Researcher: The target is bacterial thioredoxin: MKNIPLVDDHKNILTLTDKNFSHQTKNKLVLVDFWAEWCAPCRMMAPVLNDVASELSGNSFVGKVNIEQFDALAKTYKVRSIPTLILFKNGKEINRFVGVKNKDFLLREISKA

The starting minibinder is: SEKEFKKLLKKIVKEYEKKYNVSYNPKYLREIIEKYKNGEKKEARKLIKEYLDEFNEGLEYIQ

Folding the sequences together gives this model.
């Protein structure tokens, strides 16, 4: 059964909204997870992103956009399947990863930016 | 037919959801079906292509 619980986000994860997205992604490197509560593979990603967030330093962050609340952001970035992880550097999308990814993969992609 | 299109589309989405461990937003599935139902078959196919492009199916081979 695909009954994966939704875990609480690490304190360093940015909760992104249509109002704070531009400010939170400018002048930073932000890995943004587009997700929804009904999405089982998104729930698999939550603990992975918590671990990533706990290991990041400097000007690198993890952020999350709930597509049920902020559909306009999902439309702007053409996110139709979730989880979709988009890496933003200084407010600009520089890479994207569709589907579940592990911690080491994400940390490597962030370090390459 | 609409019934056949709907069945094929859902099969494709289910296969890609499994392959890439994702969930497709059901509102876009409904949008594709509605376009086809209303005779907008070119628009429906465009939306299917956009869905497949999310997985870089064509872009990876071009790069």
């Amino acid at each position: 059964m695909k009954n994966i619980p939704l875990v609480d986000d690490h304190k360093n994860i940015l909760t992104l909204t249509d109002k704070n997205f531009s400010h939170q992604t400018k002048n930073k490197l932000v890995l943004v997870d587009f997700w929804a509560e009904w999405c089982a593979p998104c729930r698999m990603m939550a603990p992975v992103l918590n671990d990533v967030a706990s290991e990041l330093s400097g000007n690198s962050f993890v952020g999350k956009v709930n597509i049920e609340q902020f559909d306009a952001l999902a439309k702007t970035y053409k996110v139709r399947s979730i989880p979709t992880l988009i890496l933003f550097k200084n407010g600009k999308e520089i890479n994207r990863f569709v589907g579940v990814k592990n911690k080491d993969f994400l940390l490597r992609e962030i370090s390459k930016a | 037919s609409e019934k056949e299109f709907k069945k094929l589309l859902k099969k494709i989405v289910k296969e890609y959801e499994k392959k890439y461990n994702v969930s497709y937003n059901p509102k876009y599935l409904r949008e594709i079906i509605e376009k086809y139902k209303n005779g907008e078959k070119k628009e429906a196919r465009k939306l299917i292509k956009e869905y497949l492009d999310e997985f870089n199916e064509g872009l990876e081979y071009i790069q």

Modeller: All structures and binding effects here are computed predictions, not experimental measurements.

Researcher: Suppose someone swaps L8→A and Y24→F into the binder. Would that be an upgrade?

Modeller: Yes, a predicted upgrade, making this mutant the current lead. Position 8, in helix 1, has no steady target contact either way. Loop residue Y24 rests against target R80, whereas F24, lacking the hydroxyl, only grazes target W38, R80 and S81. Elsewhere, binder N25 gains a hydrogen bond to target V79's backbone and binder E54 a salt bridge to R80, though some loop packing is lost. Neither edit can be credited alone.

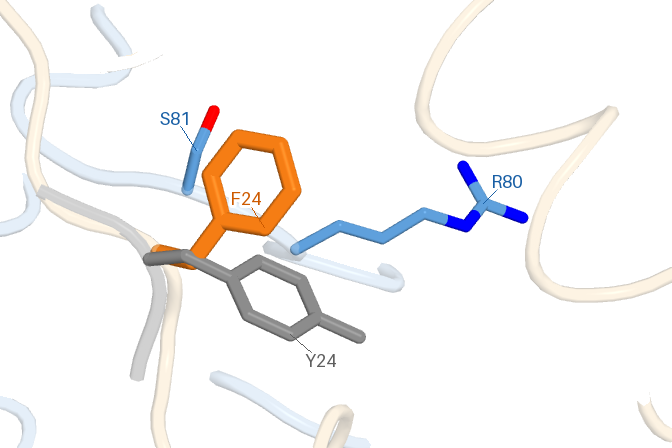
Y24→F beside target R80 and S81, with the old side chain gray, the new orange and target residues blue. In every panel, a dashed line is a polar contact in that particular model; the text goes by what most predictions agree on, which may be fewer bonds.

Researcher: What consequence do P26→T and Y28→W have for binding?

Modeller: Predicted binding becomes far weaker. In the current lead's helix 2, P26 lies against target W38, and Y28 against target V79 and R80. The mutant cannot be placed reliably, so contacts cannot show which replacement is responsible.

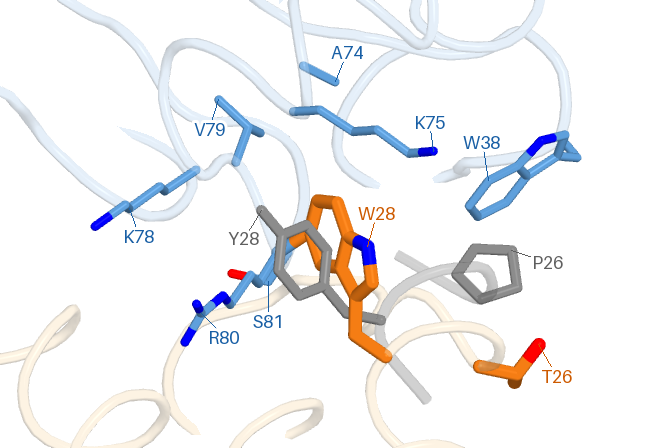
P26→T and Y28→W, with target residues including W38, V79 and R80.

Researcher: Your verdict on N25→G with E54→D: a help, a hindrance, or neither?

Modeller: A large predicted hindrance, with no dependable bound structure. Binder N25 hydrogen-bonds to the target backbone at V79 and R80, while E54, in binder helix 3, pairs with R80's charge. Glycine may loosen the loop, and the shorter aspartate may not reach as well.

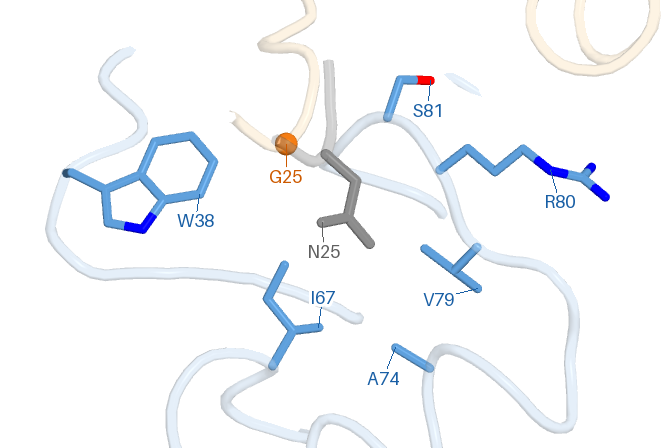
N25→G near target W38, V79 and R80.

Researcher: Is P26→V with F55→I a gain-of-affinity pair?

Modeller: No, modelled affinity falls sharply, and the binder's placement becomes uncertain. The edits remove the proline ring that meets target W38 and the helix 3 aromatic ring that meets target V98. Both replacements are hydrophobic, which suggests shape matters at one or both sites.

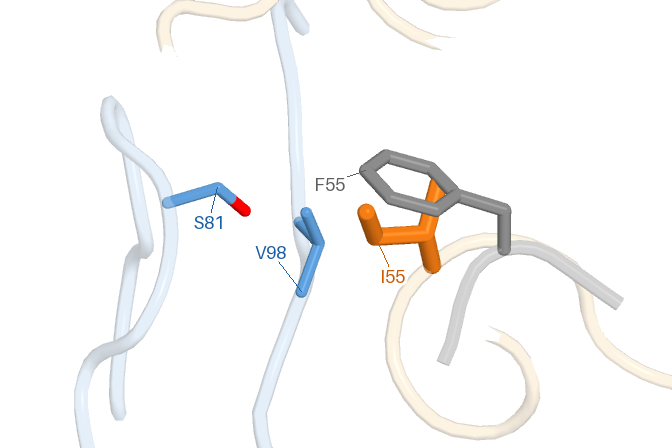
F55→I beside target S81 and V98.

Researcher: Characterise the effect of N25→H with Y28→F.

Modeller: Strongly unfavourable in the prediction, which settles on no trustworthy arrangement. Both original residues engage target V79 and R80. Histidine may fit poorly where the small amide bonds to the backbone, and phenylalanine lacks tyrosine's hydroxyl, but the effects cannot be separated.

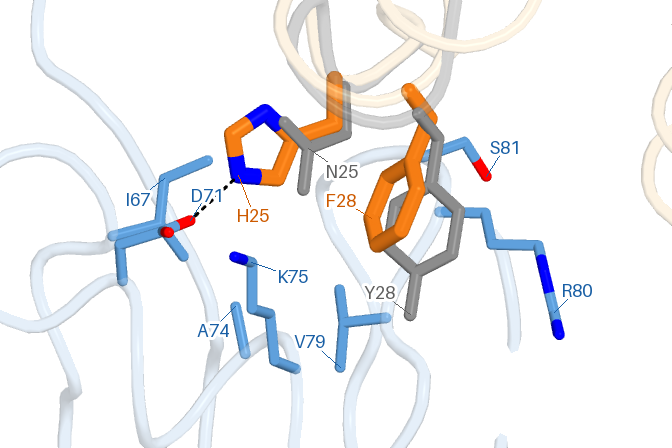
N25→H and Y28→F, with target residues including D71, V79 and R80.

Researcher: Is N21→G predicted to strengthen or weaken binding?

Modeller: To weaken it. Either residue only brushes the target around P41, P83 and V100. Binder V22 and E54 gain packing, but N25 loses its hydrogen bond to target V79. A more flexible loop may hold that bond less well.

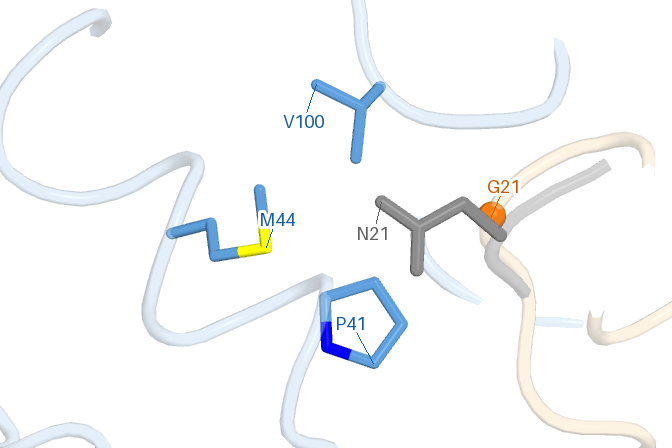
N21→G near target P41, M44 and V100.

Researcher: Suppose Y28→E and E54→R go in. Is that an upgrade?

Modeller: No, a steep predicted downgrade, without a convincing binding geometry. The current lead holds target R80 with Y28's ring and E54's negative charge. The mutant removes the ring and reverses that charge, plausibly repelling R80 from position 54.

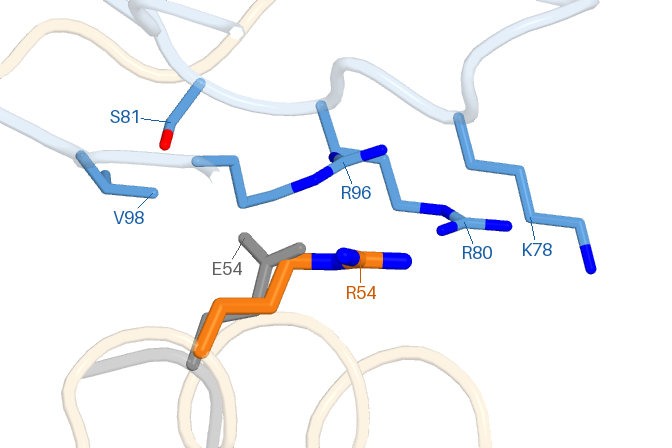
E54→R, with target residues including R80, R96 and V98.

Researcher: What does N25→D do to binding?

Modeller: Computed binding becomes weaker. Aspartate keeps the backbone hydrogen bond to target R80, but loses the packing there and the bond to target V79. Its side chain cannot donate a hydrogen bond as asparagine's does, and it brings negative charge near target D71. Both probably contribute.

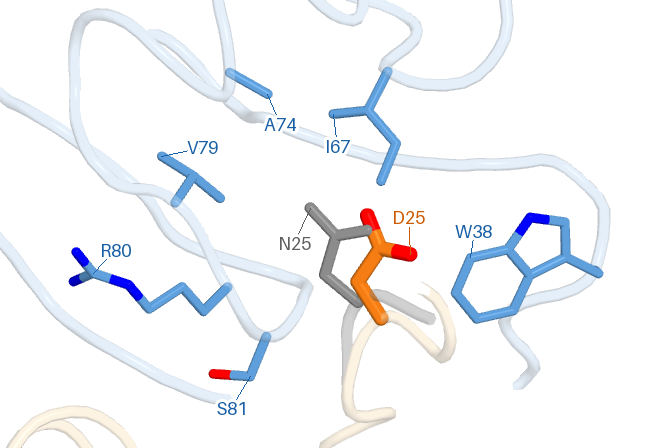
N25→D near target W38, V79 and R80.

Researcher: Are S23→I and Y61→F a help, a hindrance, or neither?

Modeller: A predicted help, and both join the current lead. In the binder's loop, I23 keeps serine's contacts with target W38 and C39 and its backbone hydrogen bond to target I82, and also reaches target P41. Loop position 61 makes no lasting contact before or after. Fuller coverage of a hydrophobic patch is the likely explanation, although neither edit is tested alone.

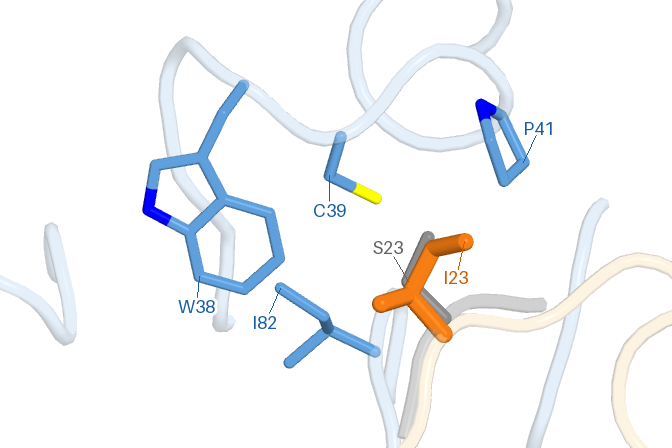
S23→I beside target W38, C39, P41 and I82.

Researcher: Is Y51→M a gain-of-affinity edit?

Modeller: Yes, predicted affinity improves, and this mutant becomes the current lead. Both side chains lean on target R80 from helix 3, and binder F24 now settles against target S81. Flexible methionine may let its neighbours fit more closely.

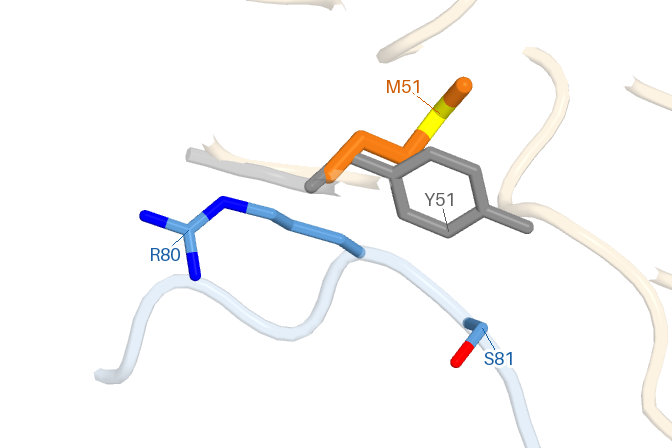
Y51→M beside target R80 and S81.

Researcher: How would you characterise V22→G with I23→K?

Modeller: Unfavourable: modelled binding suffers. K23 keeps isoleucine's contacts, but G22 gives up valine's packing on target S81. Despite some new packing elsewhere, binder F24 also loses S81, and salt bridges from binder K27 and E50 to target D71 and R80, respectively, disappear. A looser loop could be responsible, though lysine may share the blame.

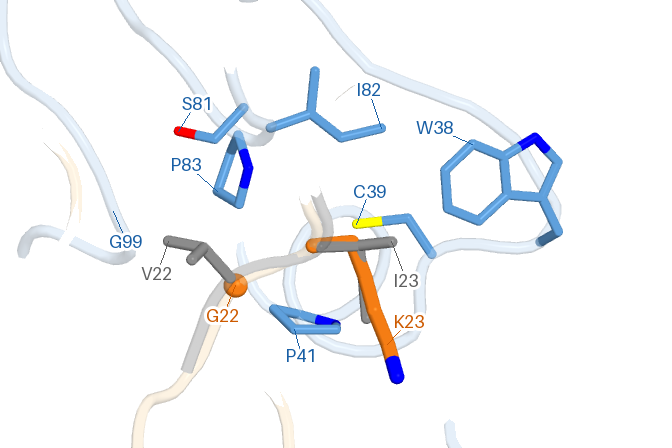
V22→G and I23→K, with target residues including W38, P41 and S81.

Researcher: Is Y28→E with F55→Y predicted to strengthen or weaken binding?

Modeller: To weaken it greatly. E28 trades tyrosine's hydrogen bond to target R80 for a salt bridge, and Y55 stays on target V98 while adding a hydrogen bond to target S81. However, binder N25 loses its bond to target V79 and its packing on R80, and binder E54 loses its R80 bridge. The new polar contacts seem to disrupt a better network.

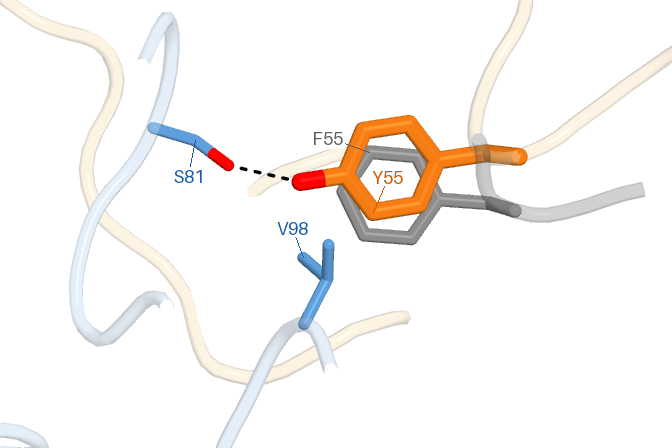
F55→Y beside target S81 and V98.

Researcher: Suppose someone swaps in Y28→H and E54→N. An upgrade?

Modeller: No, a large predicted downgrade. H28 still lies against target R80 but lacks tyrosine's hydrogen bond. Neutral N54 forfeits salt bridges to target R80 and R96 and merely skims target K78 and V98. Lost charge pairing is a plausible part of the cost.

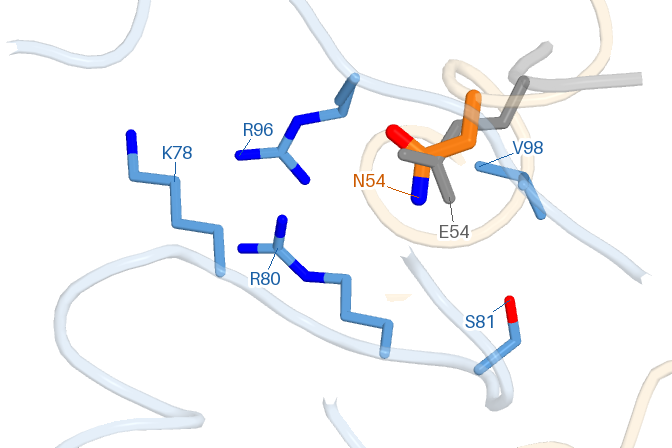
E54→N, with target residues including R80, R96 and V98.

Researcher: What consequence do V22→Y and K27→H have?

Modeller: Expected binding becomes much weaker. Y22 keeps target S81 and extends to V98 and G99, while binder F55 loses V98 and F24 loses S81, suggesting crowding. In helix 2, H27 still touches target D71 but exchanges lysine's salt bridge there for a hydrogen bond to target E68. Either edit could be costly.

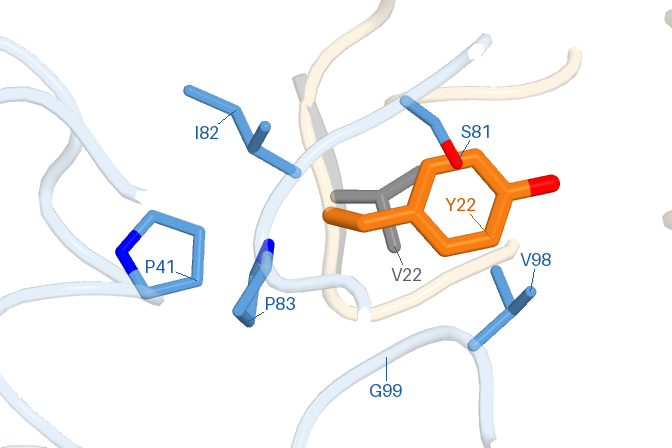
V22→Y near target S81, V98 and G99.

Researcher: And your verdict on V22→L?

Modeller: Neither help nor hindrance: predicted binding is about the same, so the current lead keeps valine. Leucine retains target S81 and adds G99, but binder E50 loses its bridge to target R80 and E54 its packing on target V98. These changes may cancel.

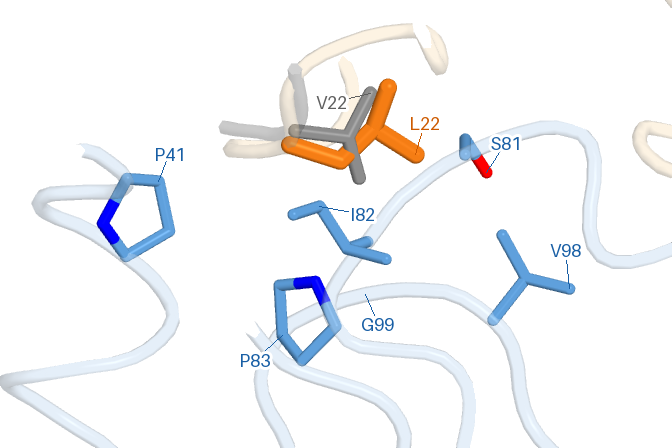
V22→L near target S81, V98 and G99.

Researcher: Is I23→M with F24→L a gain in affinity?

Modeller: No, computed affinity drops. M23 preserves isoleucine's contacts, but L24 only grazes target S81, where phenylalanine sits snugly. Binder M51 also slips off target R80, and E54 loses its bridge to target R96. The aromatic ring may support these neighbours, though methionine's part is unresolved.

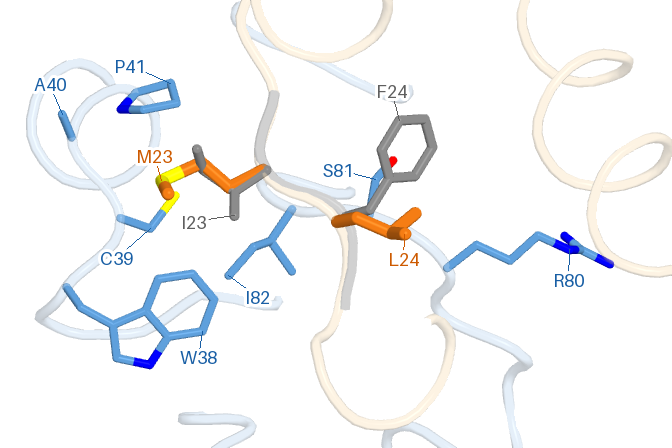
I23→M and F24→L, with target residues including W38, P41 and S81.

Researcher: Which design is best overall?

Modeller: The one carrying L8→A, S23→I, Y24→F, Y51→M and Y61→F. It has a confidently modelled interface and is predicted to bind far better than the start.

Its sequence is: SEKEFKKALKKIVKEYEKKYNVIFNPKYLREIIEKYKNGEKKEARKLIKEMLDEFNEGLEFIQ

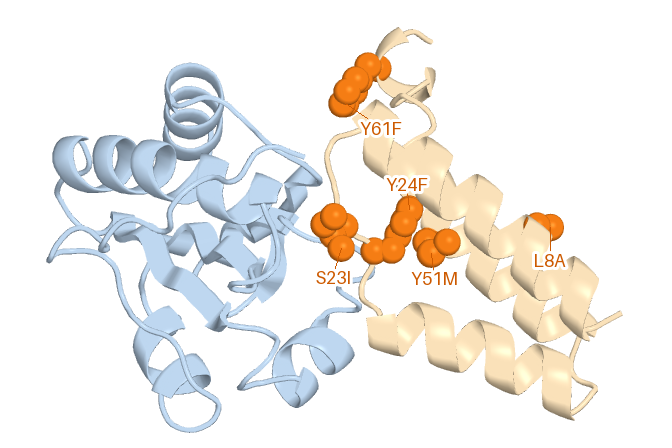
The final complex, with the target pale blue, the binder pale orange and side chains that differ from the start as orange spheres.

Researcher: What does this target want from a binder?

Modeller: The predictions favour a loop whose backbone, at positions 23 and 25, hydrogen-bonds to target I82 and R80. That loop does best with hydrophobic isoleucine at 23 over target W38, C39 and P41, phenylalanine at 24, a neutral amide at 25, and valine or leucine at 22 against target S81.

They also favour surrounding target R80 with binder Y28, M51 and acidic E50 and E54, the last also reaching target R96. Binder P26 covers target W38, positive K27 pairs with target D71, and aromatic F55 covers target V98.

They disfavour glycine at 21 and aspartate at 25. Paired edits, where blame is less certain, also argue against glycine or tyrosine at 22 and against replacing binder P26, K27, Y28, E54 or F55, even when the replacement offers a new contact.